Student: How does a binder grip a site where greasy side chains lie among charges and exposed backbone? The target is a PIN-like domain-containing protein from Pseudomonadota: MDIIFVDAENIGLKELEKLETSIIDKVFVFSKSNCIKLVCEKKLYLFLSDYPCGSNQADFYIIAYLSRVLSSLNHTELTSINFKLITNDESLISAFEFQCSQLGGISKIIKTNEKIKTDVNTVVQLTPVPAPKSVPKIKPVPVPKPKSVSKPKSVVEEKIISHLKSPETLNPEFRKKLGISQQDFSRATGELIRQNKIKRSKGSKKKWVTR

The starting minibinder has 75 residues: QKKKKLTEEEELEMLREFLKSDVRFFFKVPGISKEKLVQYLKNVGKDNPKIAEELVEELIELIEELEEERRRRRQ

Here is the predicted structure of the unmutated complex.
């Protein structure tokens, strides 16, 4: 069972409508919006709007109700329930987690503005049918930036190549500029040399450049 | 017909148990008045006109029982 606190002033109607809950969950929704109220009536959520107008008043009410709920439950209930907060407001998140920590509740935070950062690819490559086999798939055909998770080493290699379009010395300063660990740097540069993808610069034997 | 009646009875029983659980839980929370809890039940009843009305009355009786139990404990 989850007890869910929804900062509907923060996430809005669209995200509230997307919220998936179990029939056994207890859902508090904090808003003064009539549109939000109508959704709560359909979804069996408790709509709470009797807090003052003003900055952060919903947040204060959420924390007050969390504390009331935590204090009304016994030890067995507190250890078996997840106390969820649905918001993107970091200050509210911190206060919520603190109350749960102080009063023995298990907190879970759900943000609605955390998206898959890939702007294109979540659908294209991922076939629902085949489980990933032992062979990681090669080239994603679409050139967009897929998460070549199967090829983290190629990401490091491409980063090095992109910075070697001008002759550069493969020194610790260059590595630190790229934000690459020493182990990954050594492996990736060695692989690029072995594959003949980089060469010594004509103007300086200490510098390397892409072919 | 018989299979449809069983499905509706199962849905009604789940709804009844869910709403009883809600009443018992929300009743314990300070700041949730009887009036607010009654309004919550009436809002739920809008989706089930006839059956929900009977459930709302049953749940209001549960609220009265919980109030009486609370009063006895306060001695």
């Amino acid at each position: 069972m989850d007890i869910i606190f929804v900062d509907a002033e923060n996430i809005g109607l669209k995200e509230l409508e997307k919220l998936e809950t179990s029939i056994i969950d207890k859902v508090f929704v904090f808003s003064k919006s009539n549109c939000i109220k109508l959704v709560c009536e359909k979804k069996l959520y408790l709509f709470l709007s009797d807090y003052p107008c003003g900055s952060n008043q919903a947040d204060f009410y959420i924390i007050a109700y969390l504390s009331r709920v935590l204090s009304s439950l016994n030890h067995t209930e507190l250890t078996s329930i997840n106390f969820k907060l649905i918001t993107n407001d970091e200050s509210l998140i911190s206060a919520f987690e603190f109350q749960c920590s102080q009063l023995g509740g298990i907190s879970k935070i759900i943000k609605t503005n955390e998206k898959i950062k890939t702007d294109v690819n979540t659908v294209v490559q991922l076939t629902p049918v085949p489980a990933p086999k032992s062979v990681p798939k090669i080239k994603p055909v679409p050139v967009p930036k897929p998460k070549s998770v199967s090829k983290p080493k190629s990401v490091v290699e491409e980063k090095i190549i992109s910075h070697l379009k001008s002759p550069e010395t493969l020194n610790p300063e260059f590595r630190k500029k790229l934000g690459i660990s020493q182990q990954d740097f050594s492996r990736a540069t060695g692989e690029l040399i072995r594959q003949n993808k980089i060469k010594r610069s004509k103007g300086s034997k200490k510098k390397w450049v892409t072919r | 017909q018989k299979k449809k009646k069983l499905t509706e009875e199962e849905e009604l029983e789940m709804l009844r148990e869910f709403l009883k659980s809600d009443v018992r839980f929300f009743f314990k929370v300070p700041g949730i008045s009887k009036e607010k809890l009654v309004q919550y039940l009436k809002n739920v009843g809008k989706d089930n006109p006839k059956i929900a009305e009977e459930l709302v009355e049953e749940l209001i009786e549960l609220i009265e029982e919980l109030e009486e139990e609370r009063r006895r404990r306060r001695q």

Tutor: It has to cover the nonpolar surface while giving polar groups partners to replace the water they lose. No binder here has been made or tested; structures and binding effects alike are predictions. Each variant is compared with the template, the best design so far, and mutations always refer to the binder.

Student: Is Asn43 to Gly with Val44 to Ser an upgrade or a downgrade?

Tutor: A predicted upgrade, and it becomes the template. In the binder's second helix, Asn43 rested against target Glu41, and Val44 against target Leu44. The smaller replacements only graze that surface, so the contacts don't explain the gain, and neither mutation can claim it alone.

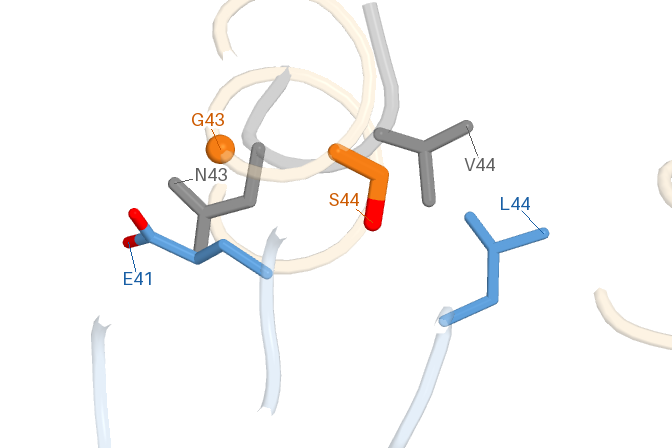
Asn43 to Gly and Val44 to Ser beside target Glu41 and Leu44, with old side chains gray, new ones orange and target residues blue. These views use one predicted model apiece and draw its polar contacts as dashes; only those that persist from model to model count as bonds in the text.

Student: After Phe18 to Gln and Gln39 to Asp, does the binder attach better?

Tutor: No, it is predicted to attach about as before, so the template stays. In the first helix, Gln18 keeps the phenylalanine's contacts with target Ile23 and Ile24 and adds a hydrogen bond to the Ile23 backbone, perhaps offsetting the lost ring. Binder position 39 makes no lasting contact either way.

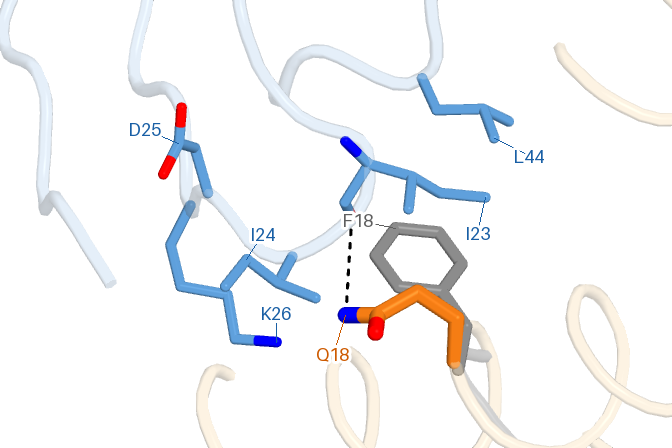
Phe18 to Gln near target Ile23, Ile24 and Leu44.

Student: Does Phe26 to Val with Gly43 to Tyr retain less affinity?

Tutor: Yes, far less in the prediction, with no reliable bound structure. Binder Phe26 lay against target Phe28 and Leu46, which valine may be too short to reach. Tyrosine could also crowd the space near target Glu41, so the blame can't be assigned.

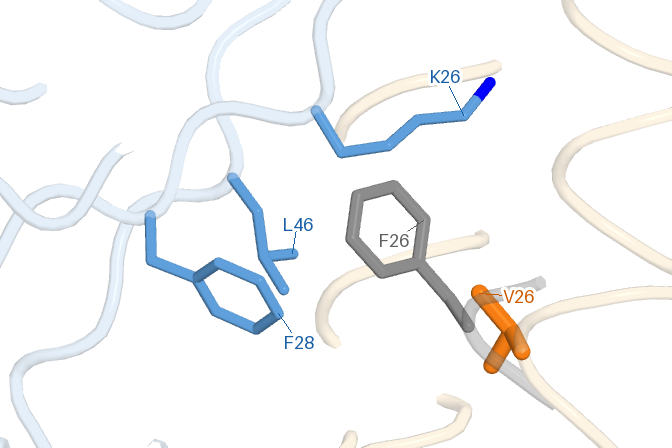
Phe26 to Val, laid onto the earlier pose, near target Lys26, Phe28 and Leu46.

Student: Does Val29 to Thr do anything to binding?

Tutor: Yes, it sharply weakens predicted binding, and the pose becomes uncertain. Val29, in the loop after the binder's first helix, nestles against target Tyr65 and Val69. Threonine has a similar shape but swaps a methyl for a hydroxyl, which may be costly to bury in this template.

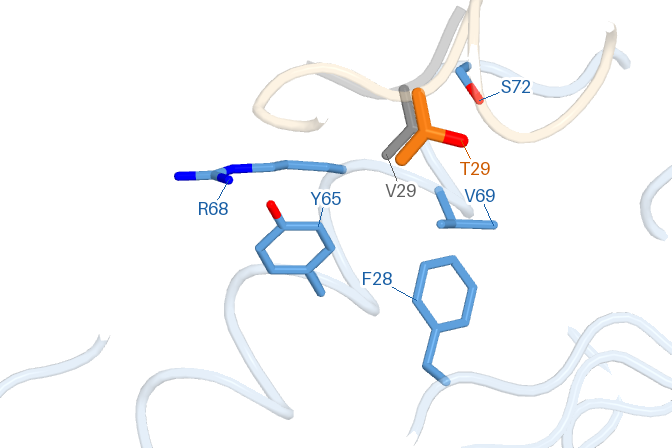
Val29 to Thr near target Tyr65, Arg68 and Val69.

Student: Val29 to Leu with Ile51 to Glu: good idea or bad?

Tutor: Bad by the prediction: binding drops steeply, leaving no dependable pose. Leucine is nonpolar but longer than valine and may fit poorly against target Tyr65 and Val69. The other mutation puts a charge where binder Ile51 brushed target Leu44, so either could be responsible.

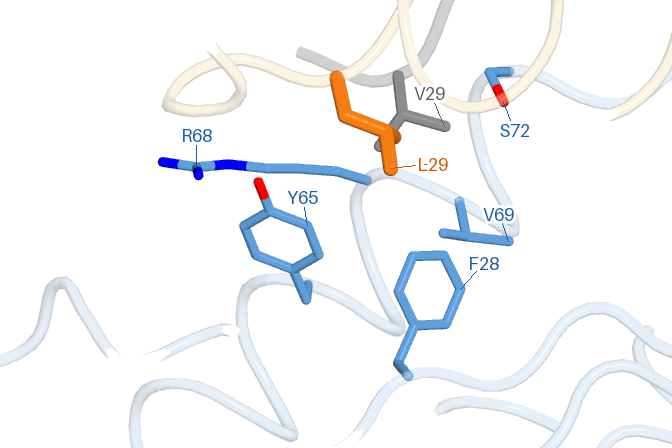
Val29 to Leu near target Tyr65, Arg68 and Val69.

Student: Is Phe18 to Arg an upgrade or a downgrade?

Tutor: A computed upgrade, and the new template. Phenylalanine offered only nonpolar contact with target Ile23 and Ile24. Arginine lies against target Ile23 and Leu44 and hydrogen-bonds to the backbone of both, plausibly because it combines a long hydrocarbon stem with a tip rich in donors. Binder Asn48 also gains hydrogen bonds to the backbone of target Glu41 and Lys42.

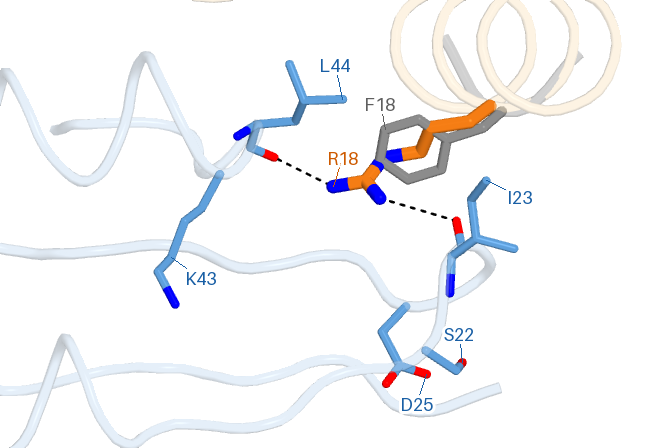
Phe18 to Arg near target Ile23 and Leu44, with the old binder laid onto the new pose.

Student: Does the binder attach better after Lys42 to Tyr?

Tutor: No, modelled binding is about as before, and the template is unchanged. Binder Lys42 has no steady partner, and tyrosine only skims target Leu170 and Thr189, outside the main site. That is probably too little contact to matter.

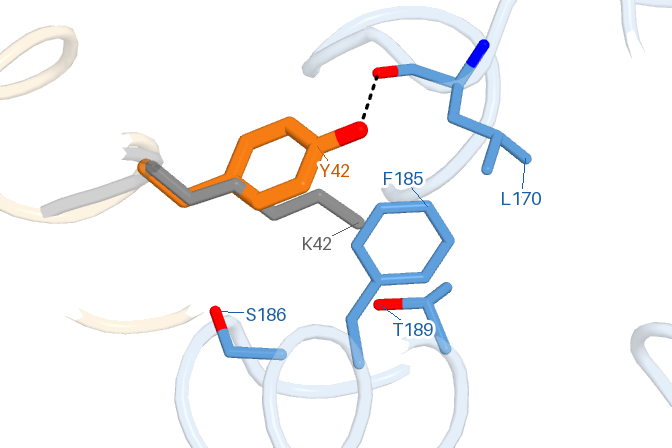
Lys42 to Tyr near target Leu170 and Thr189, with the old binder laid onto the new pose.

Student: Does the Phe25 to Arg variant retain less affinity?

Tutor: Yes, much less is predicted, and no trustworthy pose emerges. From the first helix, Phe25 contacts target Ile3, Lys26, Phe28 and Val69. Arginine likely loses the ring's fit while forcing a positive charge into a largely greasy patch beside a lysine.

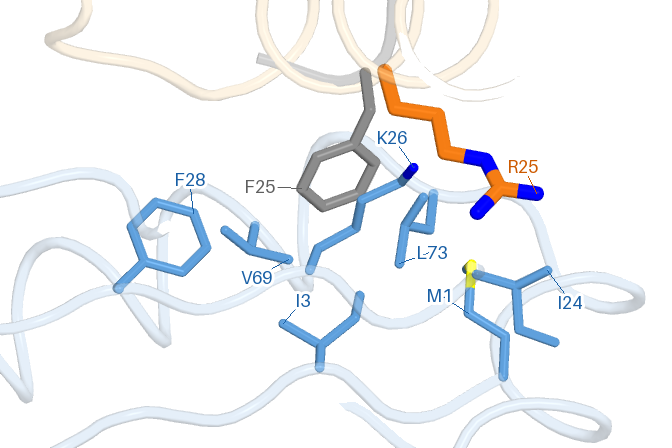
Phe25 to Arg, laid onto the earlier pose, among target Ile3, Lys26, Phe28 and Val69.

Student: Do Pro30 to Gln and Gly31 to Gln affect binding?

Tutor: Yes, they greatly weaken it in the model. Pro30 leaned on target Arg68 and hydrogen-bonded to it through its own backbone, while the Gly31 backbone bonded to target Tyr65. Both bonds vanish, and binder Val29 leaves Tyr65. Proline's rigidity and glycine's freedom to turn probably shape this loop, though their roles aren't separated here.

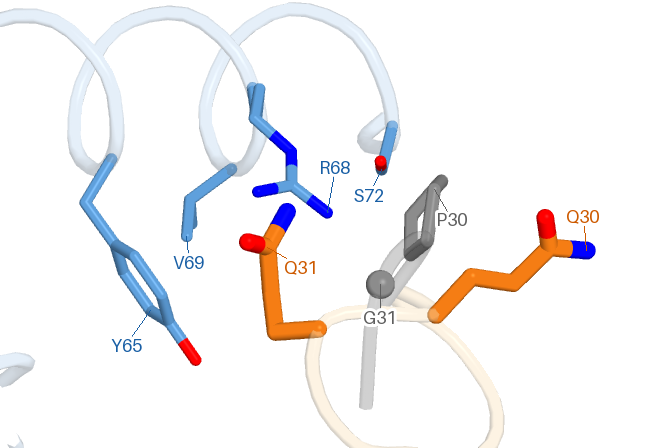
Pro30 to Gln and Gly31 to Gln near target Tyr65 and Arg68, with the old binder laid onto the new pose.

Student: Good idea or bad: Phe25 to Ile with Gly43 to Tyr?

Tutor: Bad, as predicted binding falls a long way, with no credible pose. Isoleucine is greasy, but may not fill the flat ring's place among target Ile3, Phe28 and Val69. Tyr43 again confounds the comparison, so this doesn't prove that a ring is required.

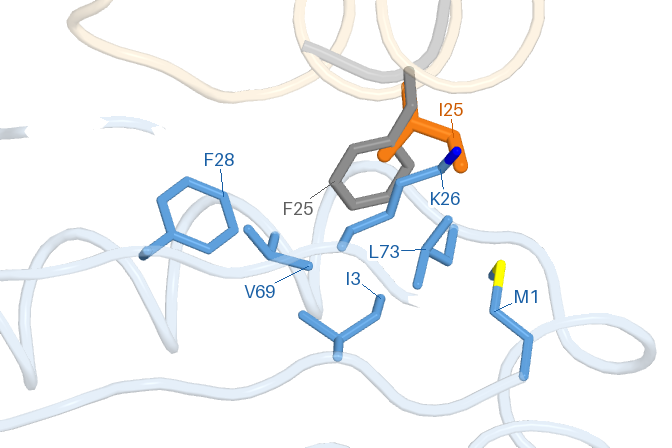
Phe25 to Ile, laid onto the earlier pose, among target Ile3, Lys26, Phe28 and Val69.

Student: Is Leu15 to Phe with Lys36 to Glu an upgrade or a downgrade?

Tutor: A large predicted downgrade. Binder Phe15 makes fuller contact with target Leu44 than leucine did. But Lys36, in the second helix, lay along target Leu48 and formed a salt bridge with target Asp50, and glutamate does neither. Repulsion between the two acids is a likely cause, though not an isolated one.

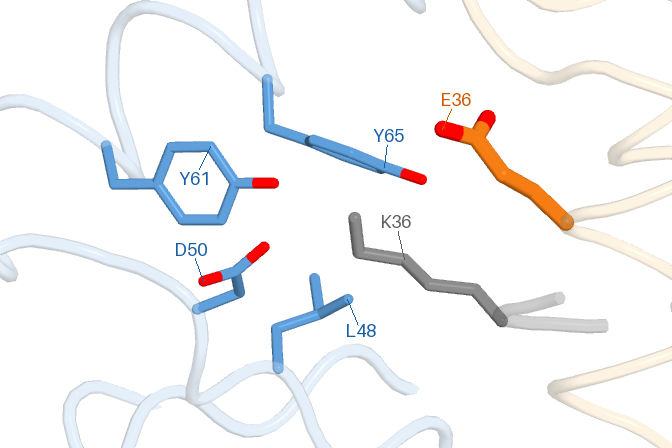
Lys36 to Glu near target Leu48 and Asp50.

Student: With Lys28 to Ile and Ser44 to Gly, does the binder attach better?

Tutor: No, it is expected to attach less well. Binder position 44 hardly touches the target before or after, whereas Ile28 gives up the lysine's salt bridge to target Glu77. The adjoining binder loop also loses its hold on target Tyr65. The missing bridge may explain this, but glycine could also loosen the second helix.

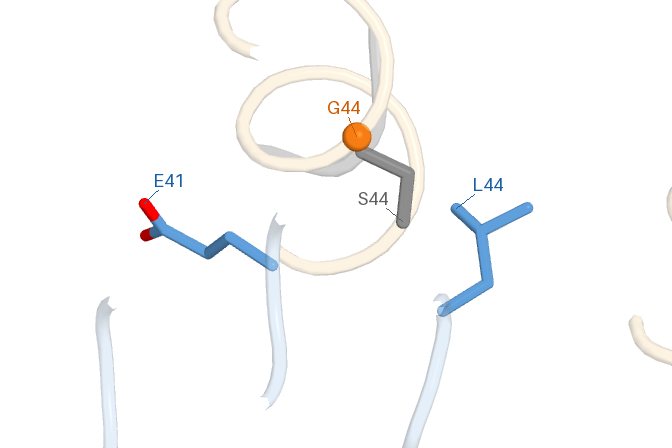
Ser44 to Gly near target Glu41 and Leu44.

Student: Does Tyr40 to Leu retain less affinity?

Tutor: Yes, computed affinity is far lower. Binder Tyr40 covers target Leu44, Tyr45 and Leu46 and hydrogen-bonds to the Leu44 backbone. Leucine has no hydroxyl and makes only glancing contacts, and binder Arg18 loses its own bond to that backbone. Tyrosine seems to supply both reach and a polar anchor.

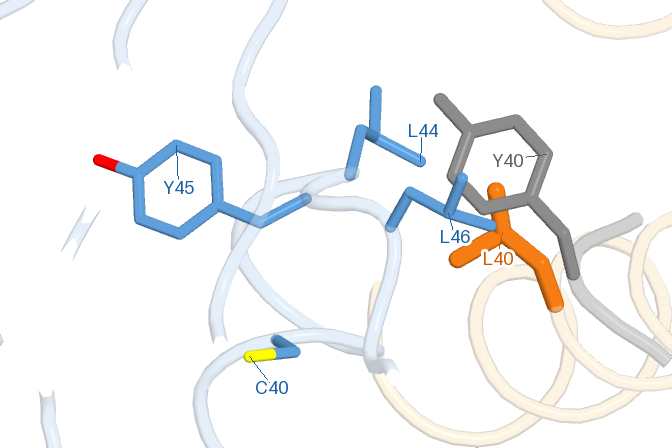
Tyr40 to Leu near target Leu44, Tyr45 and Leu46.

Student: Does Val29 to Thr with Asp47 to Arg do anything to binding?

Tutor: Yes, it strengthens predicted binding, and this becomes the template. Binder Asp47 sat close to the like-charged target Glu41. Arginine forms a salt bridge there, keeps contact with target Lys42 and reaches target Leu38. Thr29 still touches target Tyr65 but no longer Val69.

Since Thr29 alone fared badly, the charge reversal is the likelier source of the gain. However, that earlier template lacked Arg18, and Arg47 never appears without Thr29, so this remains an inference.

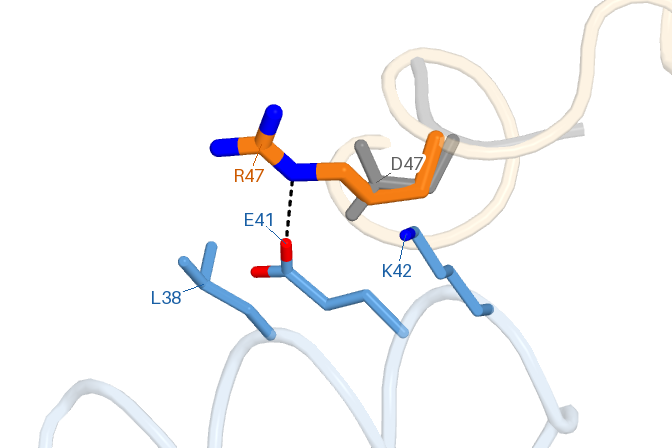
Asp47 to Arg near target Leu38, Glu41 and Lys42.

Student: Arg18 to Gln with Ile63 to Leu: good idea or bad?

Tutor: Bad in the prediction, with a large drop. Gln18 keeps the hydrogen bond to target Ile23 but loses both the bond and the contact with target Leu44, and binder Asn48 lets go of target Glu41. Position 63, in the binder's third helix, has no steady target contact, so arginine's lost reach is the more plausible cause. That fits glutamine roughly matching phenylalanine earlier, while arginine surpassed it.

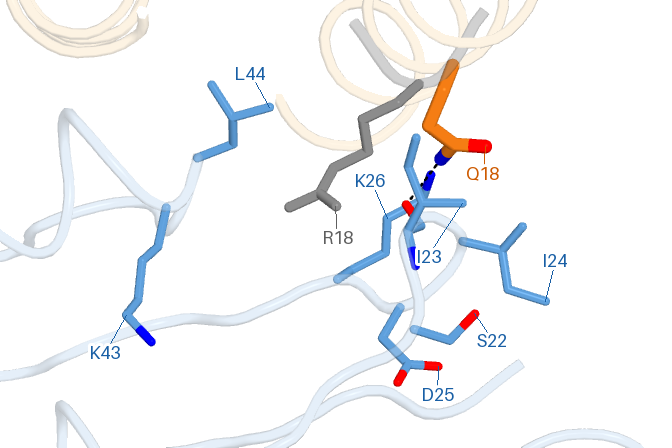
Arg18 to Gln near target Ile23, Ile24 and Leu44.

Student: Which design comes out best overall?

Tutor: The one carrying Phe18 to Arg, Val29 to Thr, Asn43 to Gly, Val44 to Ser and Asp47 to Arg. It is predicted to bind far better than the start, with a confidently modelled interface: QKKKKLTEEEELEMLRERLKSDVRFFFKTPGISKEKLVQYLKGSGKRNPKIAEELVEELIELIEELEEERRRRRQ

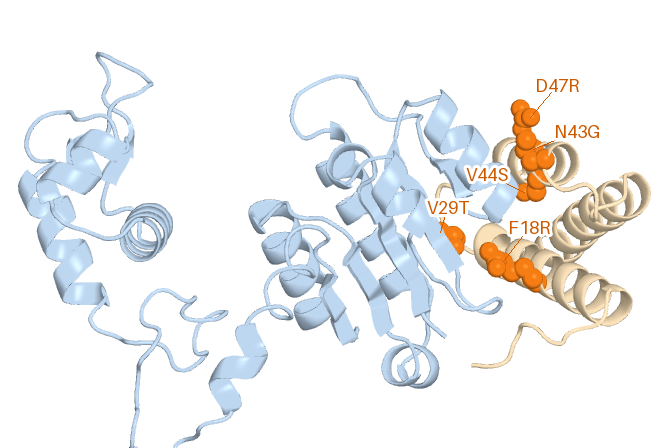
The final complex, with the target pale blue, the binder pale orange and side chains that differ from the start as orange spheres.

Student: So what does this target want from a binder?

Tutor: The predictions favor aromatic rings on its nonpolar surface: binder Phe25 and, less certainly, Phe26 around target Phe28, with binder Tyr40 covering target Leu44 to Leu46 and bonding to the backbone. They favor Arg18 spanning the backbone of target Ile23 and Leu44, and positive side chains facing the acids: binder Lys28 at Glu77, Lys36 at Asp50 and Arg47 at Glu41.

They also favor keeping the binder's Pro30 and Gly31 turn against target Tyr65 and Arg68, and small residues at binder positions 43 and 44. Binder position 29 appears to suit a compact, branched side chain, with threonine tolerated only in some contexts. They argue against putting a charge in place of Phe25, shrinking the aromatic anchors, or facing the target's acids with more acids.